Side-chain swaps in a minibinder against an SCP2 domain-containing protein

The target was an SCP2 domain-containing protein from unclassified Spirochaetota, possibly one domain of it, with the sequence: MQELSVEQCLETFRLKMHDPRVVKDYKGWSGKVMQYYFPDTGRYFHIRFQDGLPQPAVEGKPEKADVFYEMSSAVFRALSRKEISGLKAFAQGKVKVRAAMPDLLKLQKLDSL

The starting design was an 86-residue minibinder: MSALERLARALLRKVVRAMRKQGVPEETPENLREMVKESPDPTDTIEFLLKLLKELPEEEGDEDSEKELKFLEEIFKELLKEEKKQ

In silico complex, binder last:
């Protein structure tokens, strides 16, 4: 059984935003930036939105971010395998999230798919 | 303070209490309080907090907690109707 890399998990997450059930929710996300931080490895990644579409993840800390995720790589892989929901992981303190409440609701909807 | 703002505050207290009972690190409820404080619209806050309550284990884990959640959801719907009439 192969383990997904963090990069593969990020790409899987990015592609979910093309789902017709949620794509319209991101039309207003021109210029938004999502930051991911994995303290177990010390690595940062970010995803930029252009015209409501998430671009491929780039390794590195962005100069500015609108949404901040912090979690271990193991937790992120568990989220990608749907072993735990993002909302539940947040409620249990396994994922730290910082975002405006409307953005959280959009991201929660995406996570529930 | 509006009825929606009162509901949002009550829900926040319930969520924070549940997190603390489960031993969730204090950083999590503190972060949630900060995000709620910065939110200009109690509607979004209520919606998110109701979703969180569904994910938190019930202290008693019984059907009374599920009925309470449904009741709170109905109160929210009624308050939204009243807000739109103004």

All structures and changes in binding described here were predicted by computation, and none was measured.

The first trial swapped N to L at position 31 and M to L at position 35, both in the binder's second helix, and the variant was predicted to bind far worse. N31 had hydrogen-bonded to the backbone of target V97, while M35 had lain against target F90, V97, R98, A99 and L104. Neither leucine kept a steady contact, and the binder took a different pose. Leucine cannot form that hydrogen bond and lacks methionine's flexible reach, so either swap could have contributed. The starting design remained the working design.

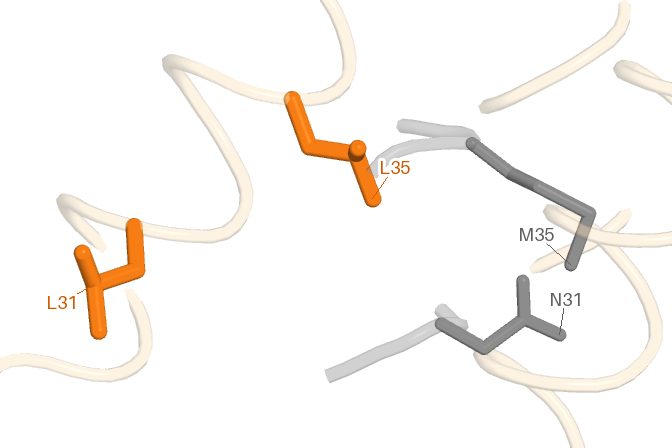
The swaps N to L at position 31 and M to L at position 35, with the old binder laid onto the new pose and no target residue near enough to draw; close-ups show old side chains in gray, new ones in orange and target residues in blue. Only one of the repeated predictions is pictured each time, with dashes for its possible hydrogen bonds; the discussion ignores those that don't recur across predictions.

The second trial, N to K at position 31 with V to L at position 36, was predicted to be very harmful. The lysine gave up the hydrogen bond to target V97 and put a positive charge near target R98, where repulsion probably counted against it. L36 rested on target M101, which the valine had only grazed, but binder D44 lost its contact with that residue.

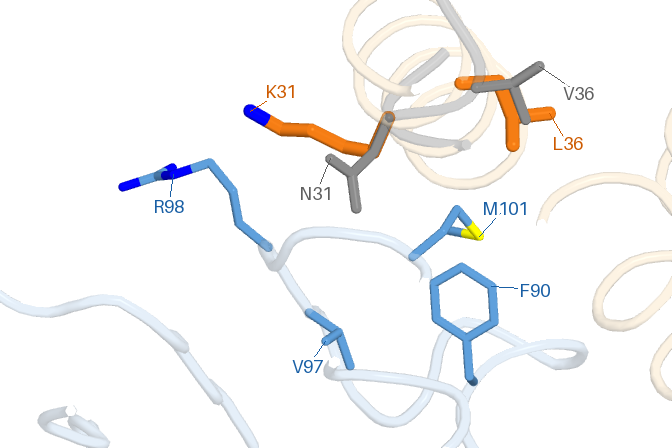
N to K at position 31 and V to L at position 36, with target F90, V97, R98 and M101.

In the third trial, N to Q at position 31 and K to L at position 51 were together predicted to be harmless, though no improvement. Glutamine retained an amide and with it the hydrogen bond to target V97, against which it also packed. In the third helix, L51 stayed in contact with target Q108 but could not hydrogen-bond to it as the lysine had. The working design was unchanged.

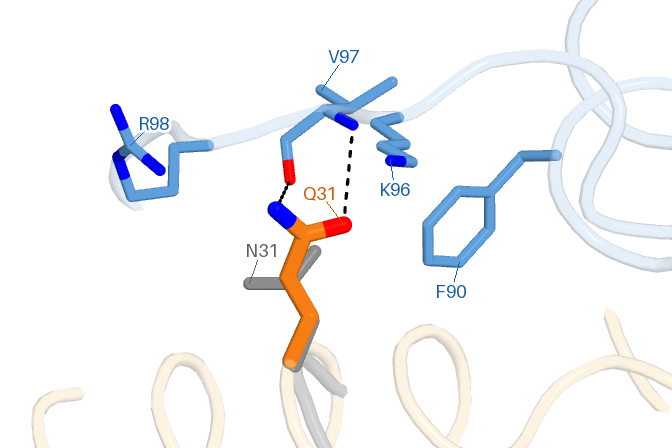
N to Q at position 31, with target F90, K96, V97 and R98.

The fourth trial combined M to I at position 35 with V to W at position 36, and was predicted to bind worse. Isoleucine kept target F90, V97 and L104 and picked up M101, but lost R98 and A99, perhaps because it is shorter than methionine and branches near the backbone. The bulky W36 found no lasting partner. Binder S39 gained packing and a hydrogen bond to the backbone of target M101, evidently too little to compensate.

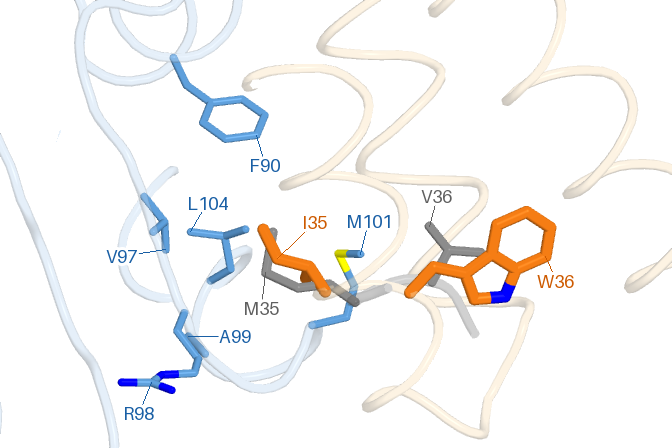
M to I at position 35 and V to W at position 36, with target F90, V97, R98, A99, M101 and L104.

The fifth trial paired M to I at position 35 with L to V at position 52, and predicted binding was much worse. L52, in the third helix, had covered target L87, F90 and A91. Shortening two hydrophobic side chains that both met target F90 may have undermined the interface, but the variant could not be placed reliably, so its contacts could not test that idea.

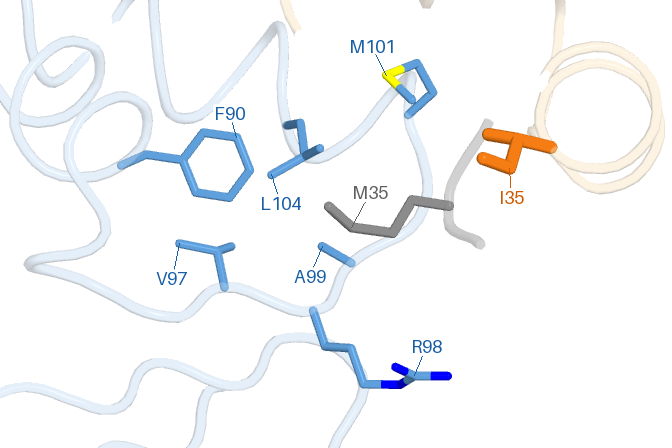
M to I at position 35, with the variant laid onto the earlier pose beside target F90, V97, R98, A99, M101 and L104.

The sixth trial made A to L at position 18 and E to D at position 30, a pair predicted to be helpful. Neither position, in the first and second helices respectively, touched the target consistently before or after, so the contacts did not explain the gain. An effect on the binder's own fold was possible. Both swaps entered the working design.

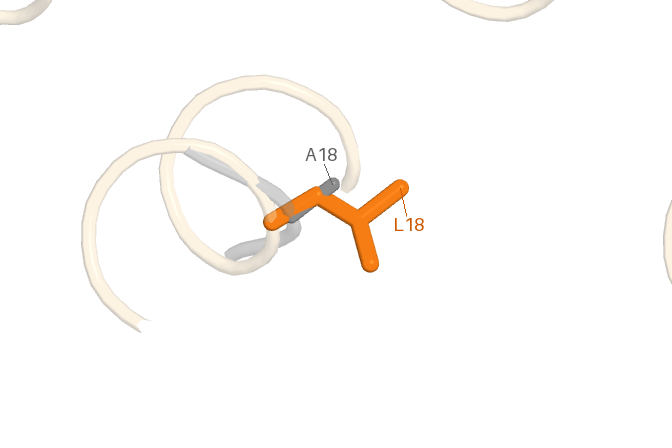
A to L at position 18, with no target residue near enough to draw.

For the seventh trial, the swaps were D to T at position 44 and E to D at position 55, both in the third helix, and they were predicted to be harmful. T44 added target M101 and P102 to the aspartate's contact with L105. However, D55 only brushed target S85, L87 and K88, whereas the longer glutamate had packed against the latter two. Binder M35 also lost target V97, and binder L52 lost target A91. The loss of reach at position 55 was a plausible cause, though it was not isolated.

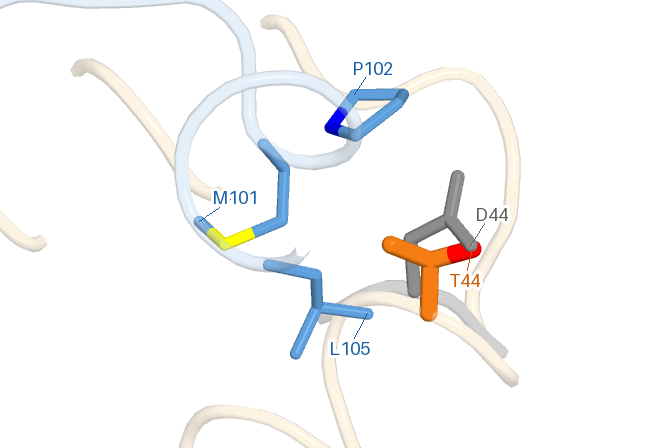
D to T at position 44, with target M101, P102 and L105.

The eighth trial, N to L at position 31 with P to V at position 57, was predicted to bind better. The leucine exchanged the hydrogen bond to target V97 for packing along K96, V97 and R98, a strand whose charged residues also offer nonpolar stems. Position 57, in the third helix, had no steady target contact with either residue, though removing a proline may have affected the helix. The gain came despite binder L32 and M35 losing target F90 and binder K51 losing target L105. Both swaps were carried forward. In hindsight, the first trial's loss probably owed more to leucine at position 35, although the background also differed.

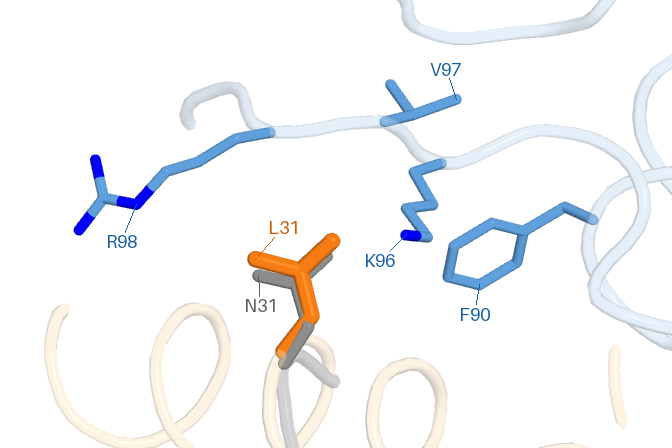
N to L at position 31, with target F90, K96, V97 and R98.

In the ninth trial, M to F at position 19 and L to V at position 56 were predicted to be harmful. From the first helix, F19 pressed on target A91, which methionine had scarcely reached, while the shorter V56 in the third helix largely withdrew from it. Binder L32 regained target F90. One hydrophobic contact with target A91 had replaced another, which did not clearly account for the decline.

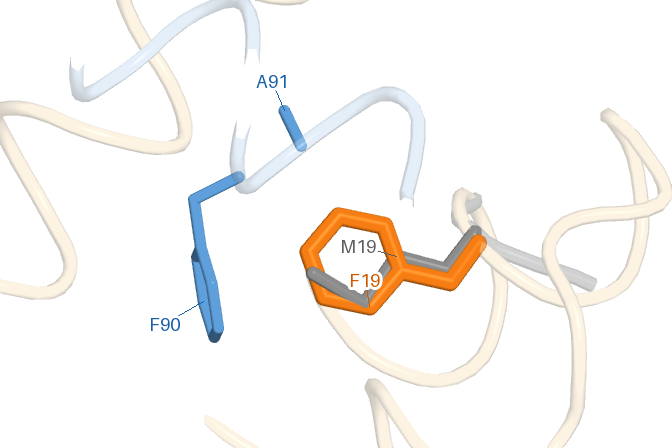
M to F at position 19, with target F90 and A91.

The tenth trial swapped K to L at position 51 and E to K at position 78, leaving predicted binding about the same. L51 lost the hydrogen bond to target Q108 but packed on Q108 and L87, and binder L52 also reached target L87. The added hydrophobic contact may have balanced the lost bond. The charge reversal in the fourth helix involved no steady target contact, and neither swap was kept.

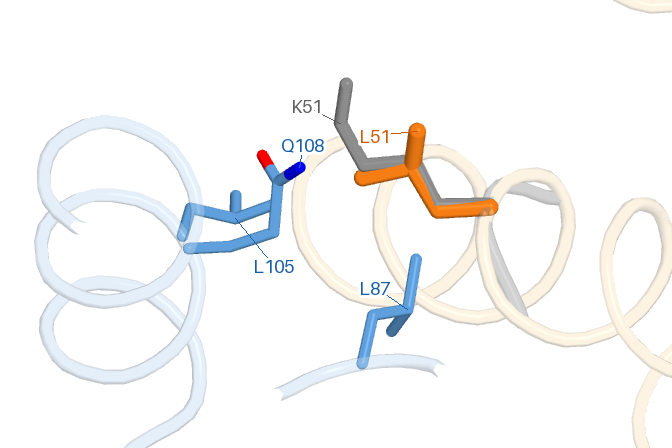
K to L at position 51, with target L87, L105 and Q108.

The eleventh trial introduced L to F at position 52 and E to F at position 55, and the design was predicted to bind far worse. Each ring touched more of the target: F52 added L87 to F90 and A91, and F55 added A91 to L87 and K88. Elsewhere, binder F48 lost target F90, binder M35 lost target V97, binder V24 moved from target Q92 to A91, and binder D44 gained target P102. Two large rings on one helical face may have crowded the existing fit, and the acid beside target K88 was gone as well.

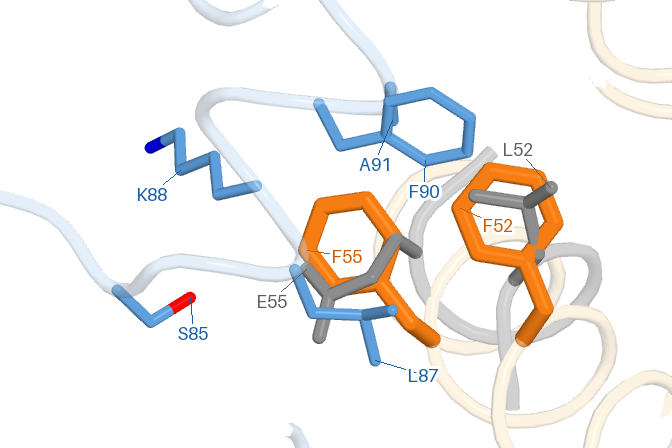
L to F at position 52 and E to F at position 55, with target S85, L87, K88, F90 and A91.

The twelfth trial, E to F at position 47 with F to M at position 48, was predicted to be strongly harmful. Binder F48 had extended from the third helix into a hydrophobic patch of target L87, F90, M101, L104 and L105. Its replacement met only target Q108, and position 47 lost target L105. As the pose shifted, binder L31 and M35 let go of parts of the target strand from K96 to R98, and fresh contacts with target F90, A91 and M101 did not make up for it. A flexible methionine probably could not fill the patch as the ring had.

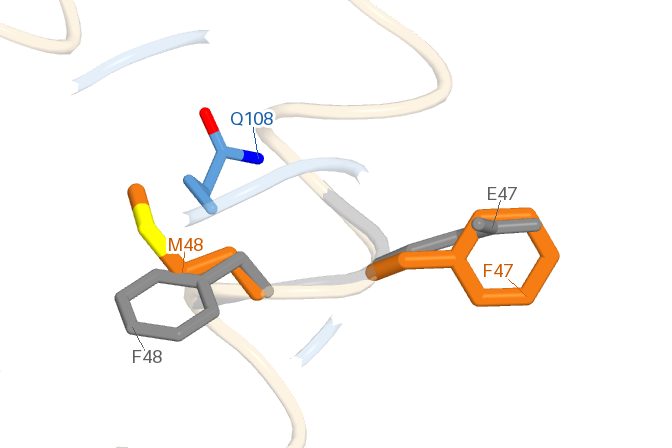
E to F at position 47 and F to M at position 48, with the old binder laid onto the new pose beside target Q108.

In the thirteenth trial, R to A at position 13 and K to L at position 51 were predicted to be harmless but brought no gain. Position 13, in the first helix, had no regular target partner either way. L51 again traded the hydrogen bond to target Q108 for contact with L87, which binder L52 also gained. Three similar outcomes now suggested that this bond was replaceable.

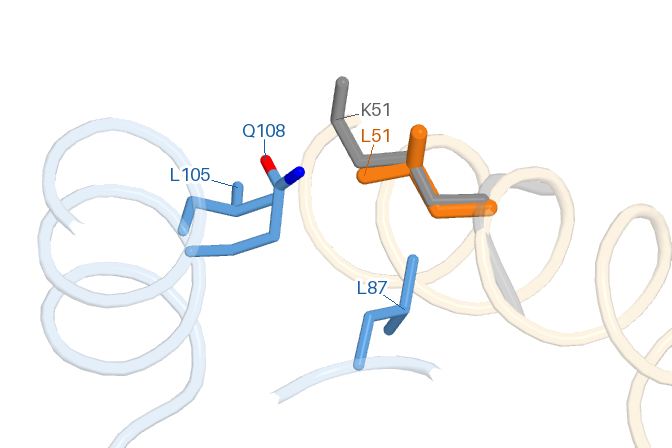
K to L at position 51, with target L87, L105 and Q108.

The fourteenth trial joined L to V at position 56 to F to R at position 71, with little change in predicted binding. V56 again drew back from target A91, but binder M19 moved onto that residue. Binder L52 gained target L87, binder F48 lost target F90, and position 71 in the fourth helix stayed off the interface. Neither swap was retained. Since valine was tolerated here, the ninth trial's decline more likely involved F19, alone or in combination.

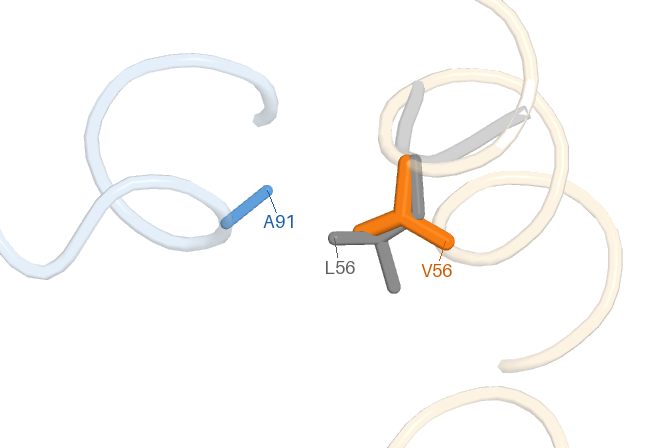
L to V at position 56, with target A91.

The fifteenth trial made R to A at position 13 and E to F at position 47, which were predicted to be neutral and were not adopted. A13 stayed clear of the target, and F47 lay against target L105 just as the glutamate had. This tolerance pointed to the replacement of binder F48 as the main problem in the twelfth trial.

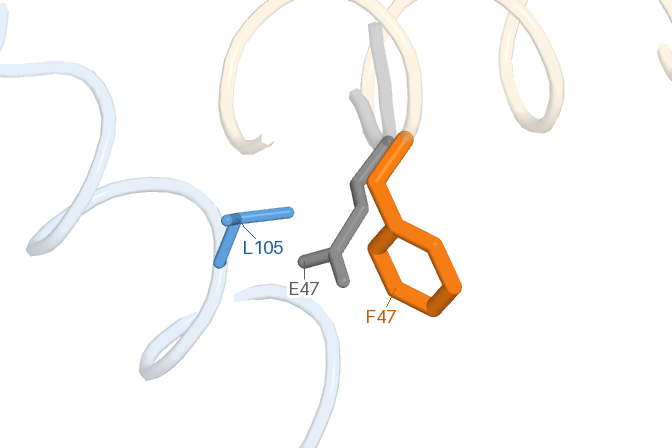
E to F at position 47, with target L105.

With L to V at position 52 and D to E at position 64, the sixteenth trial was predicted to bind about as well as the working design, which stayed in place. V52 held target F90 but lost A91, while binder L32 gained target F90 and binder K51 gained target L87, perhaps in compensation. Position 64, in the fourth helix, made no steady contact. The fifth trial's large loss therefore seemed to depend on isoleucine at position 35 or on the earlier background.

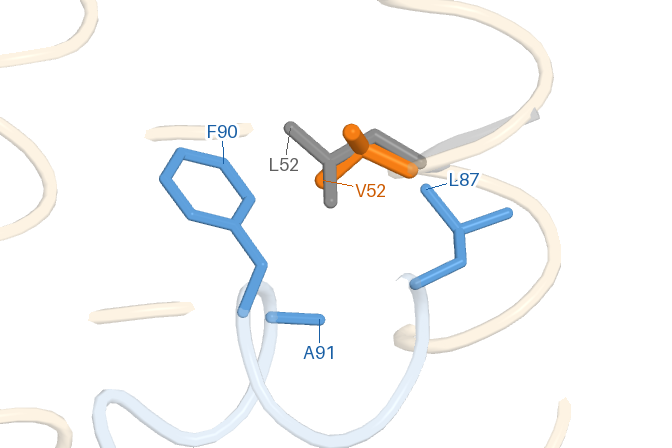
L to V at position 52, with target L87, F90 and A91.

The seventeenth trial swapped D to Y at position 44 and F to Y at position 48, and was predicted to bind much worse. Y44 left target M101 and L105 to pack on Q108 and hydrogen-bond to its backbone. Y48 kept only target L87 from the hydrophobic patch and also turned to Q108. The pose shifted, with binder L31 losing target K96 and binder M35 losing target V97 and R98, despite new contacts with target F90, A91 and L104. Burying a hydroxyl in that nonpolar patch would be costly, although the bulk of Y44 may also have displaced the helix.

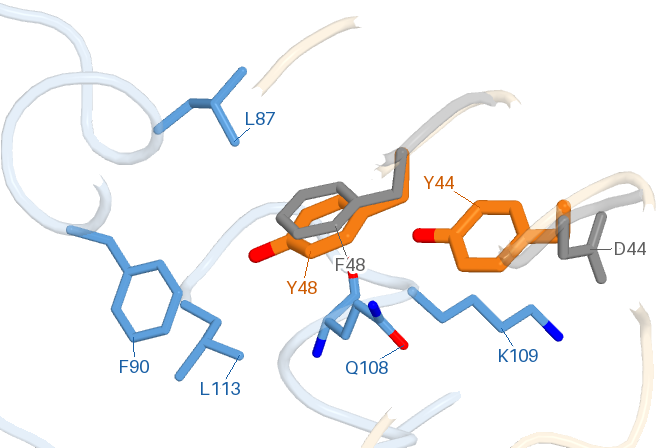
D to Y at position 44 and F to Y at position 48, with the old binder laid onto the new pose beside target L87, F90, Q108, K109 and L113.

The best design overall was that of the eighth trial, carrying A to L at position 18, E to D at position 30, N to L at position 31 and P to V at position 57. It had a confidently modelled interface and was predicted to bind better than the starting design. Its sequence was: MSALERLARALLRKVVRLMRKQGVPEETPDLLREMVKESPDPTDTIEFLLKLLKELVEEEGDEDSEKELKFLEEIFKELLKEEKKQ

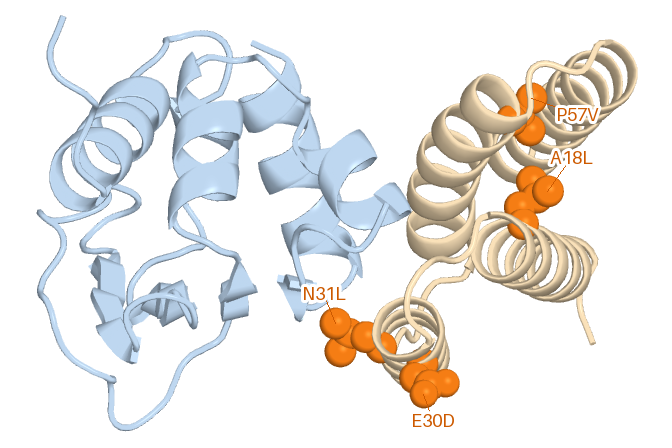
The whole final complex, with the target in pale blue, the binder in pale orange and side chains that differ from the start as orange spheres.

Against this target, the predictions favored two hydrophobic anchors: phenylalanine at binder position 48, in the patch of target L87, F90, M101, L104 and L105, and methionine at position 35, against target V97, R98, A99 and L104. Every variant that replaced either fared worse, although each carried a second swap. Position 31 suited leucine along the target strand from K96 to R98, and also accepted an amide. Around these, the best design placed binder E27 and E38 in salt bridges with target K96 and R98, a long acidic side chain at position 55 against target L87 and K88, and modest aliphatic residues at positions 52 and 56 near target A91. Positions 47 and 51 tolerated hydrophobic replacements without gain. The predictions argued against a positive charge beside target R98, a hydroxyl on the ring at position 48, and paired aromatic rings at positions 52 and 55, where extra contacts came at the apparent expense of the anchors.